The binder covered a largely helical surface of the bacterial anti-bacteriophage protein A/HamA C-terminal domain-containing protein. One end of this surface was polar and rich in lysine and arginine, while the other mixed polar groups with exposed aliphatic side chains. The binder, a 93-residue minibinder, met it with two helices and the loop between them.

Target sequence: MNDVVERKIGESIILEIHSLSDELKDKIKEQLVEICHGEYALVSGFNYHSFDETVKELVNHRIPSDINRKVGVIGELLLNVLIREFTDIKIVSPFFNLEERNVKKGFDIIAVDPNKDLWIIESKAGELGKLKTSTEKVCERINTAKRDLYTRLNIHNSQLWLNAVNSVRSALDDTSEKNTIVNILNKKSNSCLSNDKNVILGGTVFCIFDSTIDSIELRKLYNSILSSNKFSKLKLIAIQKQTYQAIIDFLVTLV

Starting binder sequence: GQEEQIQEVQKRLNEALKEFIDLQSELNEEDAVFSDAEERDVDRFVKLFKEGVMNVLEAMATDDPDAKQRYINRVREIIAEQLQIIQRLKENH

The predicted pose of the binder on its target:
Amino acid sequence: MNDVVERKIGESIILEIHSLSDELKDKIKEQLVEICHGEYALVSGFNYHSFDETVKELVNHRIPSDINRKVGVIGELLLNVLIREFTDIKIVSPFFNLEERNVKKGFDIIAVDPNKDLWIIESKAGELGKLKTSTEKVCERINTAKRDLYTRLNIHNSQLWLNAVNSVRSALDDTSEKNTIVNILNKKSNSCLSNDKNVILGGTVFCIFDSTIDSIELRKLYNSILSSNKFSKLKLIAIQKQTYQAIIDFLVTLV
Amino acid sequence: GQEEQIQEVQKRLNEALKEFIDLQSELNEEDAVFSDAEERDVDRFVKLFKEGVMNVLEAMATDDPDAKQRYINRVREIIAEQLQIIQRLKENH
Repeated sequence: MNDVVERKIGESIILEIHSLSDELKDKIKEQLVEICHGEYALVSGFNYHSFDETVKELVNHRIPSDINRKVGVIGELLLNVLIREFTDIKIVSPFFNLEERNVKKGFDIIAVDPNKDLWIIESKAGELGKLKTSTEKVCERINTAKRDLYTRLNIHNSQLWLNAVNSVRSALDDTSEKNTIVNILNKKSNSCLSNDKNVILGGTVFCIFDSTIDSIELRKLYNSILSSNKFSKLKLIAIQKQTYQAIIDFLVTLV
Repeated sequence: GQEEQIQEVQKRLNEALKEFIDLQSELNEEDAVFSDAEERDVDRFVKLFKEGVMNVLEAMATDDPDAKQRYINRVREIIAEQLQIIQRLKENH
């Protein structure tokens, strides 16, 4: 893909997007409906799943006005396109479900690899600040994604557990019934543990290309996260692009 | 009685969790940088929460009042440590 430089570092990749090329614009257009609504939308026949209605919904209703949230939405859209173009990972979750849950559900991007193994993708985006290099910012974004996903994967079902216990308190006089409830809750708790999950952690930094992402530092971060035993398998995706605004401007031309 | 204590520690455990999630969300929105010590505190909080849930479940399942009280007391210790973690995160940001 023109103007996109890929650097592979073991299980991780660095993607440098030097311009929003015509090729990248074409890939965004080709993928937008499937990204936003899922694979069924390509054959559903519903007008809401049409390209024209999808781009209108994205531009007019899904891109927030708050700058930090806007950067995050554009970063996640960009990541979705780049995973489809530069990896063998197939994303199976729709982008537009992001606002249905205040907790985002912890599994916003669900994907499968060629072996049909499940992957969970979490990413953070940001603009470069005054006191950080591109490497420092992207590594900080990846660490924030790691922390956020780790917390959600390990404690999200605990809310479900606490609610279930409150619902069945009238049954607490029966020891056999209590043991049954404990077993059910333990099984659900164990199924949400992060250490048996395969994860992709992404970081996107929007900045000029005065410095590029240092592959040695990304490798150090990979090793640090993997050695923590928080996850089963790990991949990192580090993305650098000059601006998020070029993507928004392009999407607006399609409305 | 002990059933009221179980209800109390369960409520407090949930309140500590909510406060922690809200704080982490706020710090993420501010692009806060976590030190190695703060990353360990996050890991510790999560580990403590899992242990707390297990102790609440064991307290509910046992008929031995001495064992039940030990489980309840452990949840109280867990909550106290979790509140210290929350306070340290707040002080550093």

All structures and outcomes here were computed, so statements about binding reflect the predicted quality of an interface and rest on no experiment. Each mutant was built on and compared with the best design so far, called the template, which at first was the starting binder.

## Mutant 1: K50M

The K50M mutant was predicted to be a stronger binder than the template. In the binder's second helix, Lys50 had lain against target Asn154 and hydrogen-bonded to it. Methionine kept the contact without the bond. Elsewhere, binder Met54 and Leu57 came to rest on target Leu185 and binder Val33 reached target Leu131, while binder Leu17 left target Gln159. The added nonpolar packing may have outweighed the lost hydrogen bond. K50M was carried forward.

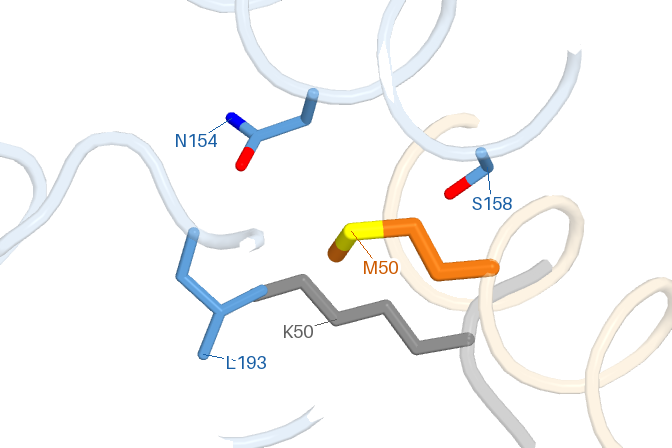
The K50M edit beside target Asn154, Ser158 and Leu193, with the old side chain in gray, the new one in orange and the target residues in blue. Each close-up shows one of several predicted models, with close polar atoms joined by dashes; a bond that most other predictions lack is treated as absent in the text.

## Mutant 2: V42D

Predicted binding after V42D was worse than that of the template. Val42, in the binder's second helix, had leaned on target Arg147, and aspartate did likewise without forming a salt bridge to it. In the binder's loop, Asp31 gained a salt bridge to target Lys132, and Val33 lost target Leu131. Arginine has a long hydrocarbon stem as well as a charged tip, so a nonpolar neighbour may have suited it better here than a carboxylate, which is costly to remove from water. Val42 stayed.

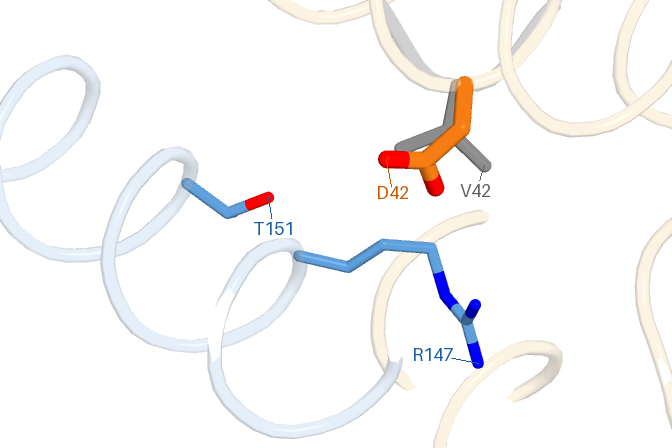
The V42D edit with target Arg147 and Thr151.

## Mutant 3: D31Q

When the binder carried D31Q, its predicted affinity rose sharply. Asp31, in the binder's loop, had formed a salt bridge with target Lys137. Glutamine hydrogen-bonded to that lysine and to target Asn68, and fitted against both Asn68 and target Arg141. Binder Leu17 also regained target Gln159. Glutamine is one carbon longer than aspartate and can both donate and accept hydrogen bonds, which probably let it engage more of this polar site. D31Q joined K50M in the template.

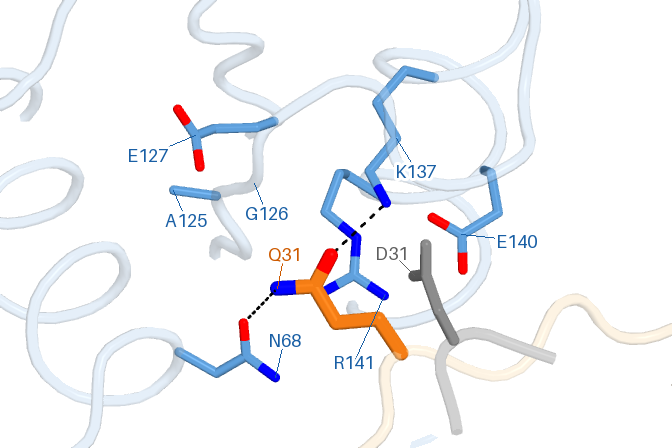
The D31Q edit among target residues including Asn68, Lys137, Glu140 and Arg141.

## Mutant 4: Q31N

Q31N left the binder's modelled hold on the target far looser than the template's. Asparagine at this loop position preserved the hydrogen bond to target Asn68, but lost the bond to target Lys137 and the close fit against Asn68 and Arg141. Since the two side chains end in the same amide, the result suggested that reach mattered. The edit was dropped.

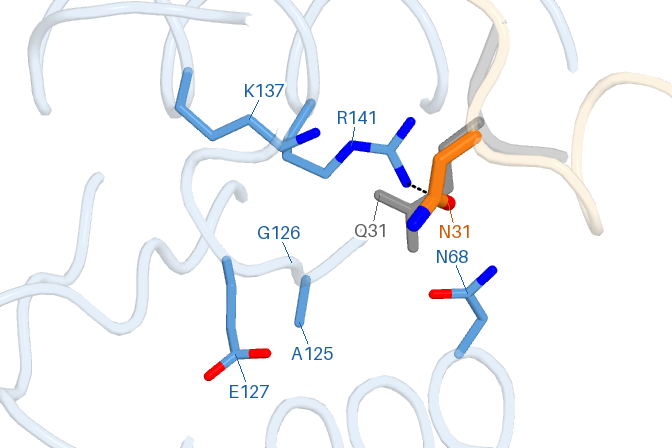
The Q31N edit with nearby target residues, including Asn68, Lys137 and Arg141.

## Mutant 5: Q31A

The Q31A mutant was computed to be a weaker binder than the template. Alanine made none of glutamine's hydrogen bonds and only grazed target Lys137, Glu140 and Arg141. Its loop neighbour, binder Val33, also came away from target Leu131 and Glu140, so glutamine may have helped seat the loop. The contacts did not explain why alanine cost less than asparagine. Gln31 remained.

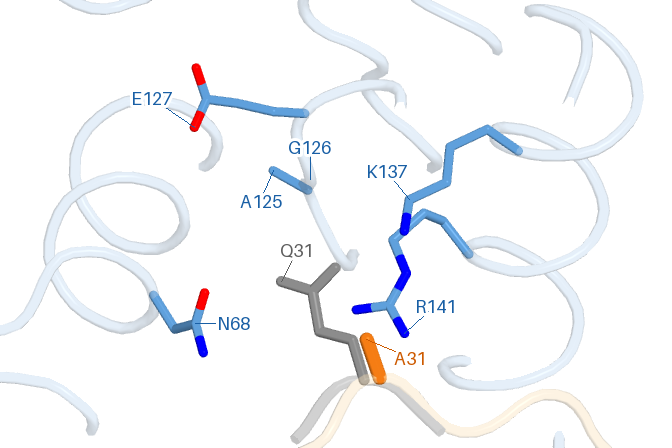
The Q31A edit near target Asn68, Ala125, Lys137 and Arg141.

## Mutant 6: L17E+Q24M

Predicted binding after L17E+Q24M was on par with that of the template. Both edits lay in the binder's first helix. Leu17 had touched target Ile155 and Gln159, whereas glutamate touched only Ile155. Gln24 had hydrogen-bonded to target Asp148, whereas methionine found no lasting partner, and binder Asn28 lost its own bond to Asp148. These contacts seemed dispensable, although the paired edits could have masked each other's effects. Neither was kept.

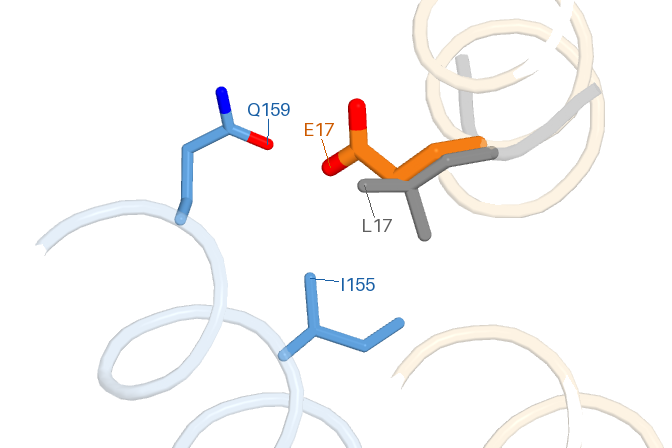
The L17E edit with target Ile155 and Gln159.

## Mutant 7: Q31L

With Q31L in the binder, predicted affinity fell steeply. The mutant could not be placed reliably on the target, so its contacts were unknown. Leucine is close to glutamine in size, but its side chain cannot supply the hydrogen bonds that the binder's loop had made to target Asn68 and Lys137. Taken together, the variants at position 31 suggested a need for both length and a polar tip. The template was unchanged.

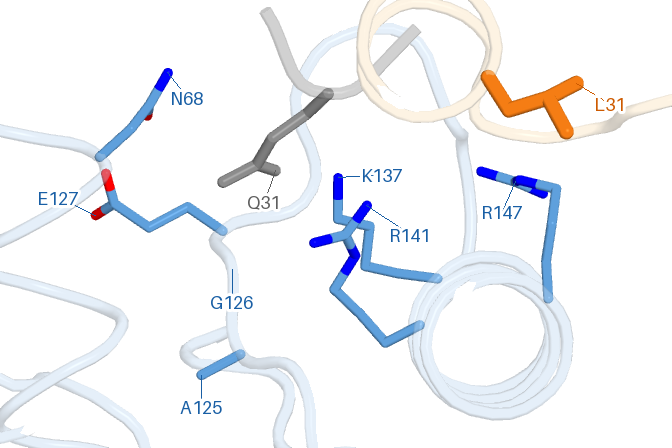
The Q31L mutant laid onto the earlier design's pose, near target Asn68, Lys137, Arg141 and Arg147.

## Mutant 8: Q10I

Q10I left the predicted hold on the target about as it was. Gln10, in the binder's first helix, had rested on target Leu162 and hydrogen-bonded to target Asn166. Isoleucine touched both without the bond. Meanwhile, binder Gln7 took up a hydrogen bond to Asn166, binder Asn14 bonded to target Gln159, and binder Val56 met Leu162. These neighbours may have made up for the loss. The edit was not adopted.

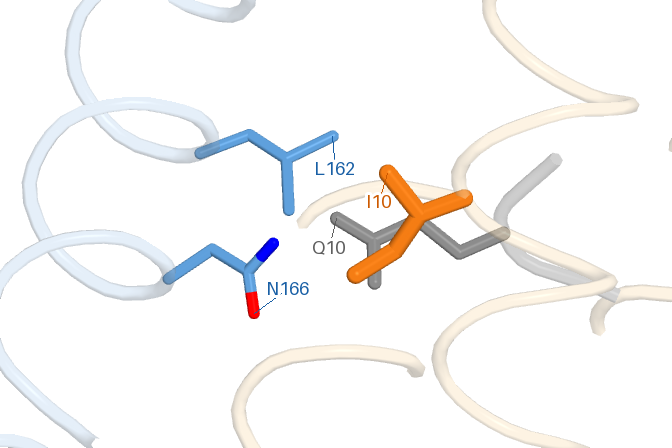
The Q10I edit with target Leu162 and Asn166.

## Mutant 9: E39Q

The E39Q mutant was a weaker binder than the template in the prediction. Glu39, in the binder's second helix, had formed salt bridges with target Lys146 and Arg147. Glutamine merely brushed those residues and target Asn143, although binder Gln31 gained a hydrogen bond to the backbone of target Ala125. Because the edit removed a charge while nearly preserving shape, the charge was probably what this basic patch favored. Glu39 was retained.

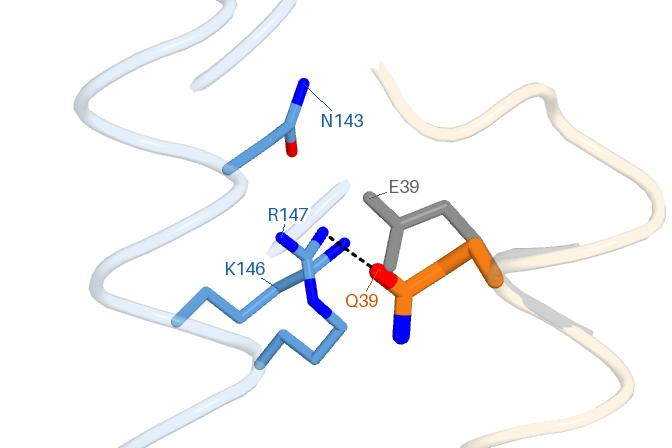
The E39Q edit with target Asn143, Lys146 and Arg147.

## Mutant 10: F34W

Computed binding after F34W was worse than that of the template. Phe34, in the binder's loop, had lain against target Arg147, and tryptophan did too, but binder Val33 lost contact with target Glu140. Aromatic rings generally pair well with arginine, so the difficulty may have been the larger ring nudging the loop, though the contacts gave only thin evidence for this. The edit was set aside.

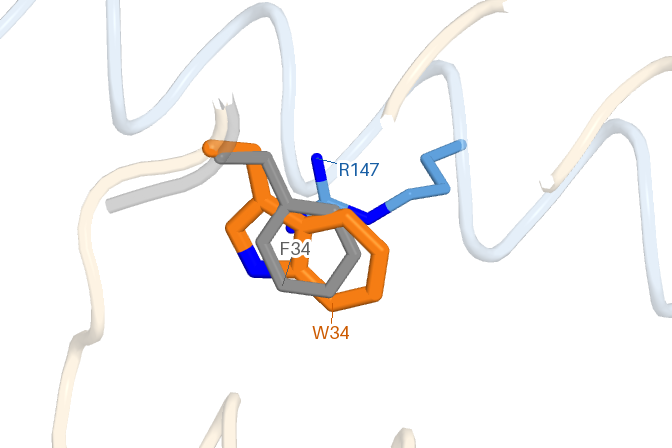
The F34W edit beside target Arg147.

## Mutant 11: F34V+E39K

When the binder carried F34V+E39K, its predicted affinity dropped far below the template's. Binder Phe34 had rested on target Arg147, and binder Glu39 had paired with target Lys146 and Arg147. Neither replacement held a consistent contact, and the binder adopted a different pose. Losing the ring and bringing a positive charge toward a basic patch could both have contributed, but their shares could not be separated. Neither edit was carried forward.

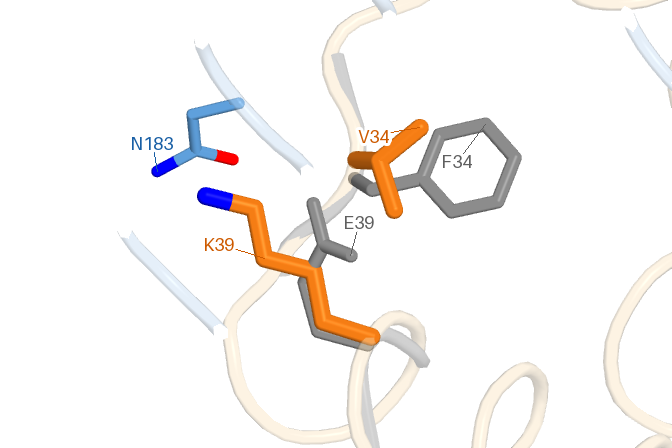
The F34V+E39K edits with target Asn183, the old binder being laid onto the new pose.

## Mutant 12: L57Y

L57Y left the modelled hold on the target looser than the template's. Leu57, in the binder's second helix, had nestled among target Leu162, Val165 and Leu185. Tyrosine kept Leu162 and Val165, lost Leu185, reached target Trp161 and Asn186, and hydrogen-bonded to the backbone of Trp161 and Leu162. The added contacts did not amount to a better interface, perhaps because this aliphatic patch accommodated leucine more easily than a long ring with a polar tip. Leu57 stayed.

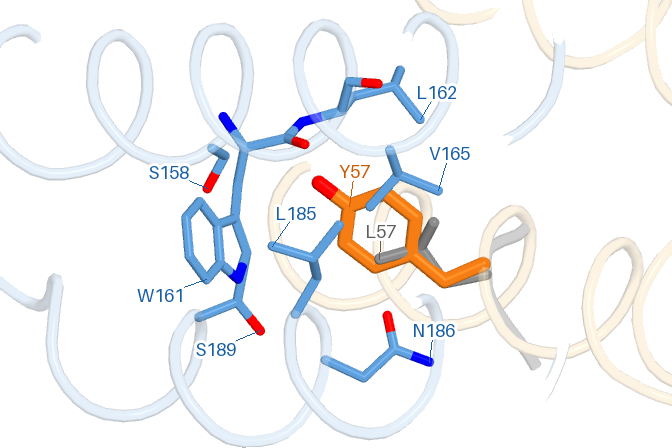
The L57Y edit among target residues including Trp161, Leu162, Val165, Leu185 and Asn186.

## Mutant 13: L17A+I21M

The L17A+I21M mutant was predicted to be a stronger binder than the template. These positions lay one turn apart in the binder's first helix. Alanine gave up most of Leu17's contact with target Ile155 and Gln159. Ile21 had scarcely reached target Thr151, whereas methionine settled against Thr151, Arg152 and Ile155.

Nearby, binder Phe20 met target Thr151, binder Gln24 moved its hydrogen bond from target Asp148 to Thr151, and binder Asn14 bonded to target Gln159. Binder Asn28 lost its bond to Asp148, and binder Val33 left target Leu131. The small alanine may have made room for a flexible methionine to spread over the target helix, but neither edit was tested alone. Both entered the template.

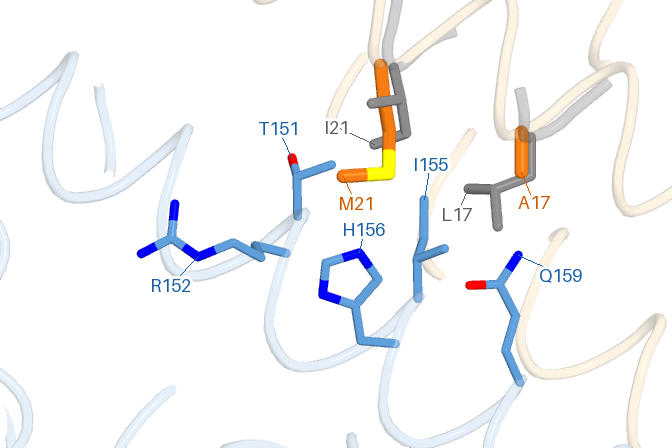
The L17A+I21M edits with target Thr151, Arg152, Ile155, His156 and Gln159.

## Mutant 14: F20Y+E58Y

Predicted binding after F20Y+E58Y was about level with that of the template. In the binder's first helix, Tyr20 touched target Thr151 as phenylalanine had, and in the second, Tyr58 touched target Leu185 as glutamate had. Binder Gln24 regained its hydrogen bond to target Asp148, while binder Met54, Val56 and Leu57 lost target Lys188, Leu162 and Ile181, respectively. Neither tyrosine found a new partner, which may explain the even result. The pair was not kept.

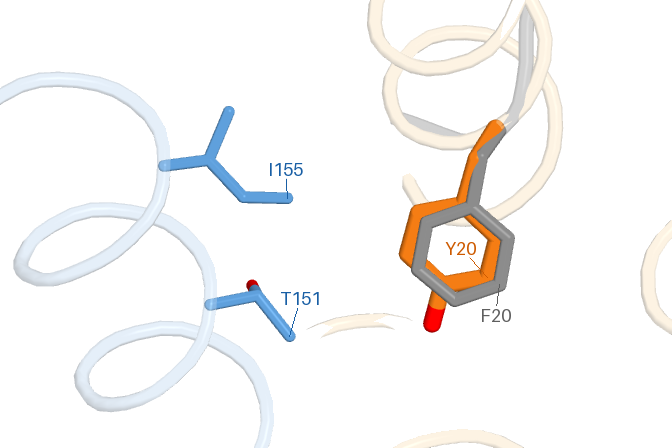
The F20Y edit with target Thr151 and Ile155.

## What the target wanted from a binder

The best design of the series carried L17A+I21M+D31Q+K50M. It was predicted to bind far better than the start, and its interface was modelled with confidence.

Final binder sequence: GQEEQIQEVQKRLNEAAKEFMDLQSELNEEQAVFSDAEERDVDRFVKLFMEGVMNVLEAMATDDPDAKQRYINRVREIIAEQLQIIQRLKENH

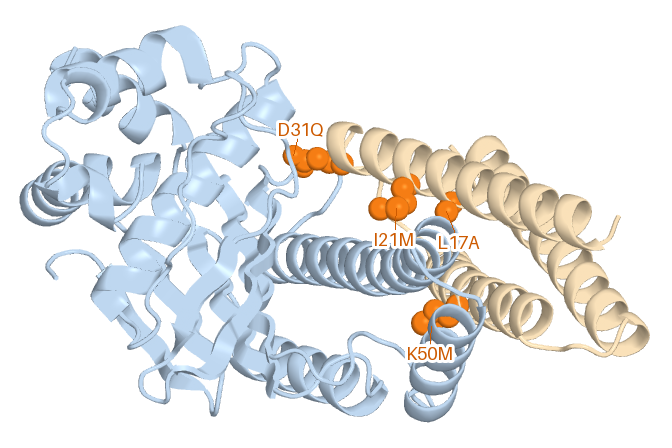
The whole final complex, with the target in pale blue, the binder in pale orange and the side chains that differ from the start as orange spheres.

At the polar end of the site, the predictions favored glutamine at binder position 31, long enough to fit against target Asn68 and Arg141 while hydrogen-bonding to Lys137 and the Ala125 backbone. Around target Arg147, they favored a binder with phenylalanine at 34, a negative charge at 39 and nonpolar valine at 42.

Farther along, they favored aliphatic or flexible nonpolar side chains on the binder: Met21, paired with a small Ala17, against target Thr151, Arg152 and Ile155; Met50 against target Asn154; and Leu57 against target Leu162 and Val165. Binder positions 10, 20, 24 and 58 tolerated the replacements tried, the last three only as parts of paired edits.

The predictions argued against a shorter or purely nonpolar side chain at binder position 31, loss of the acid at 39, an acid at 42, and bulkier aromatic residues at 34 or 57. They also strongly disfavored removing the ring at 34 while reversing the charge at 39.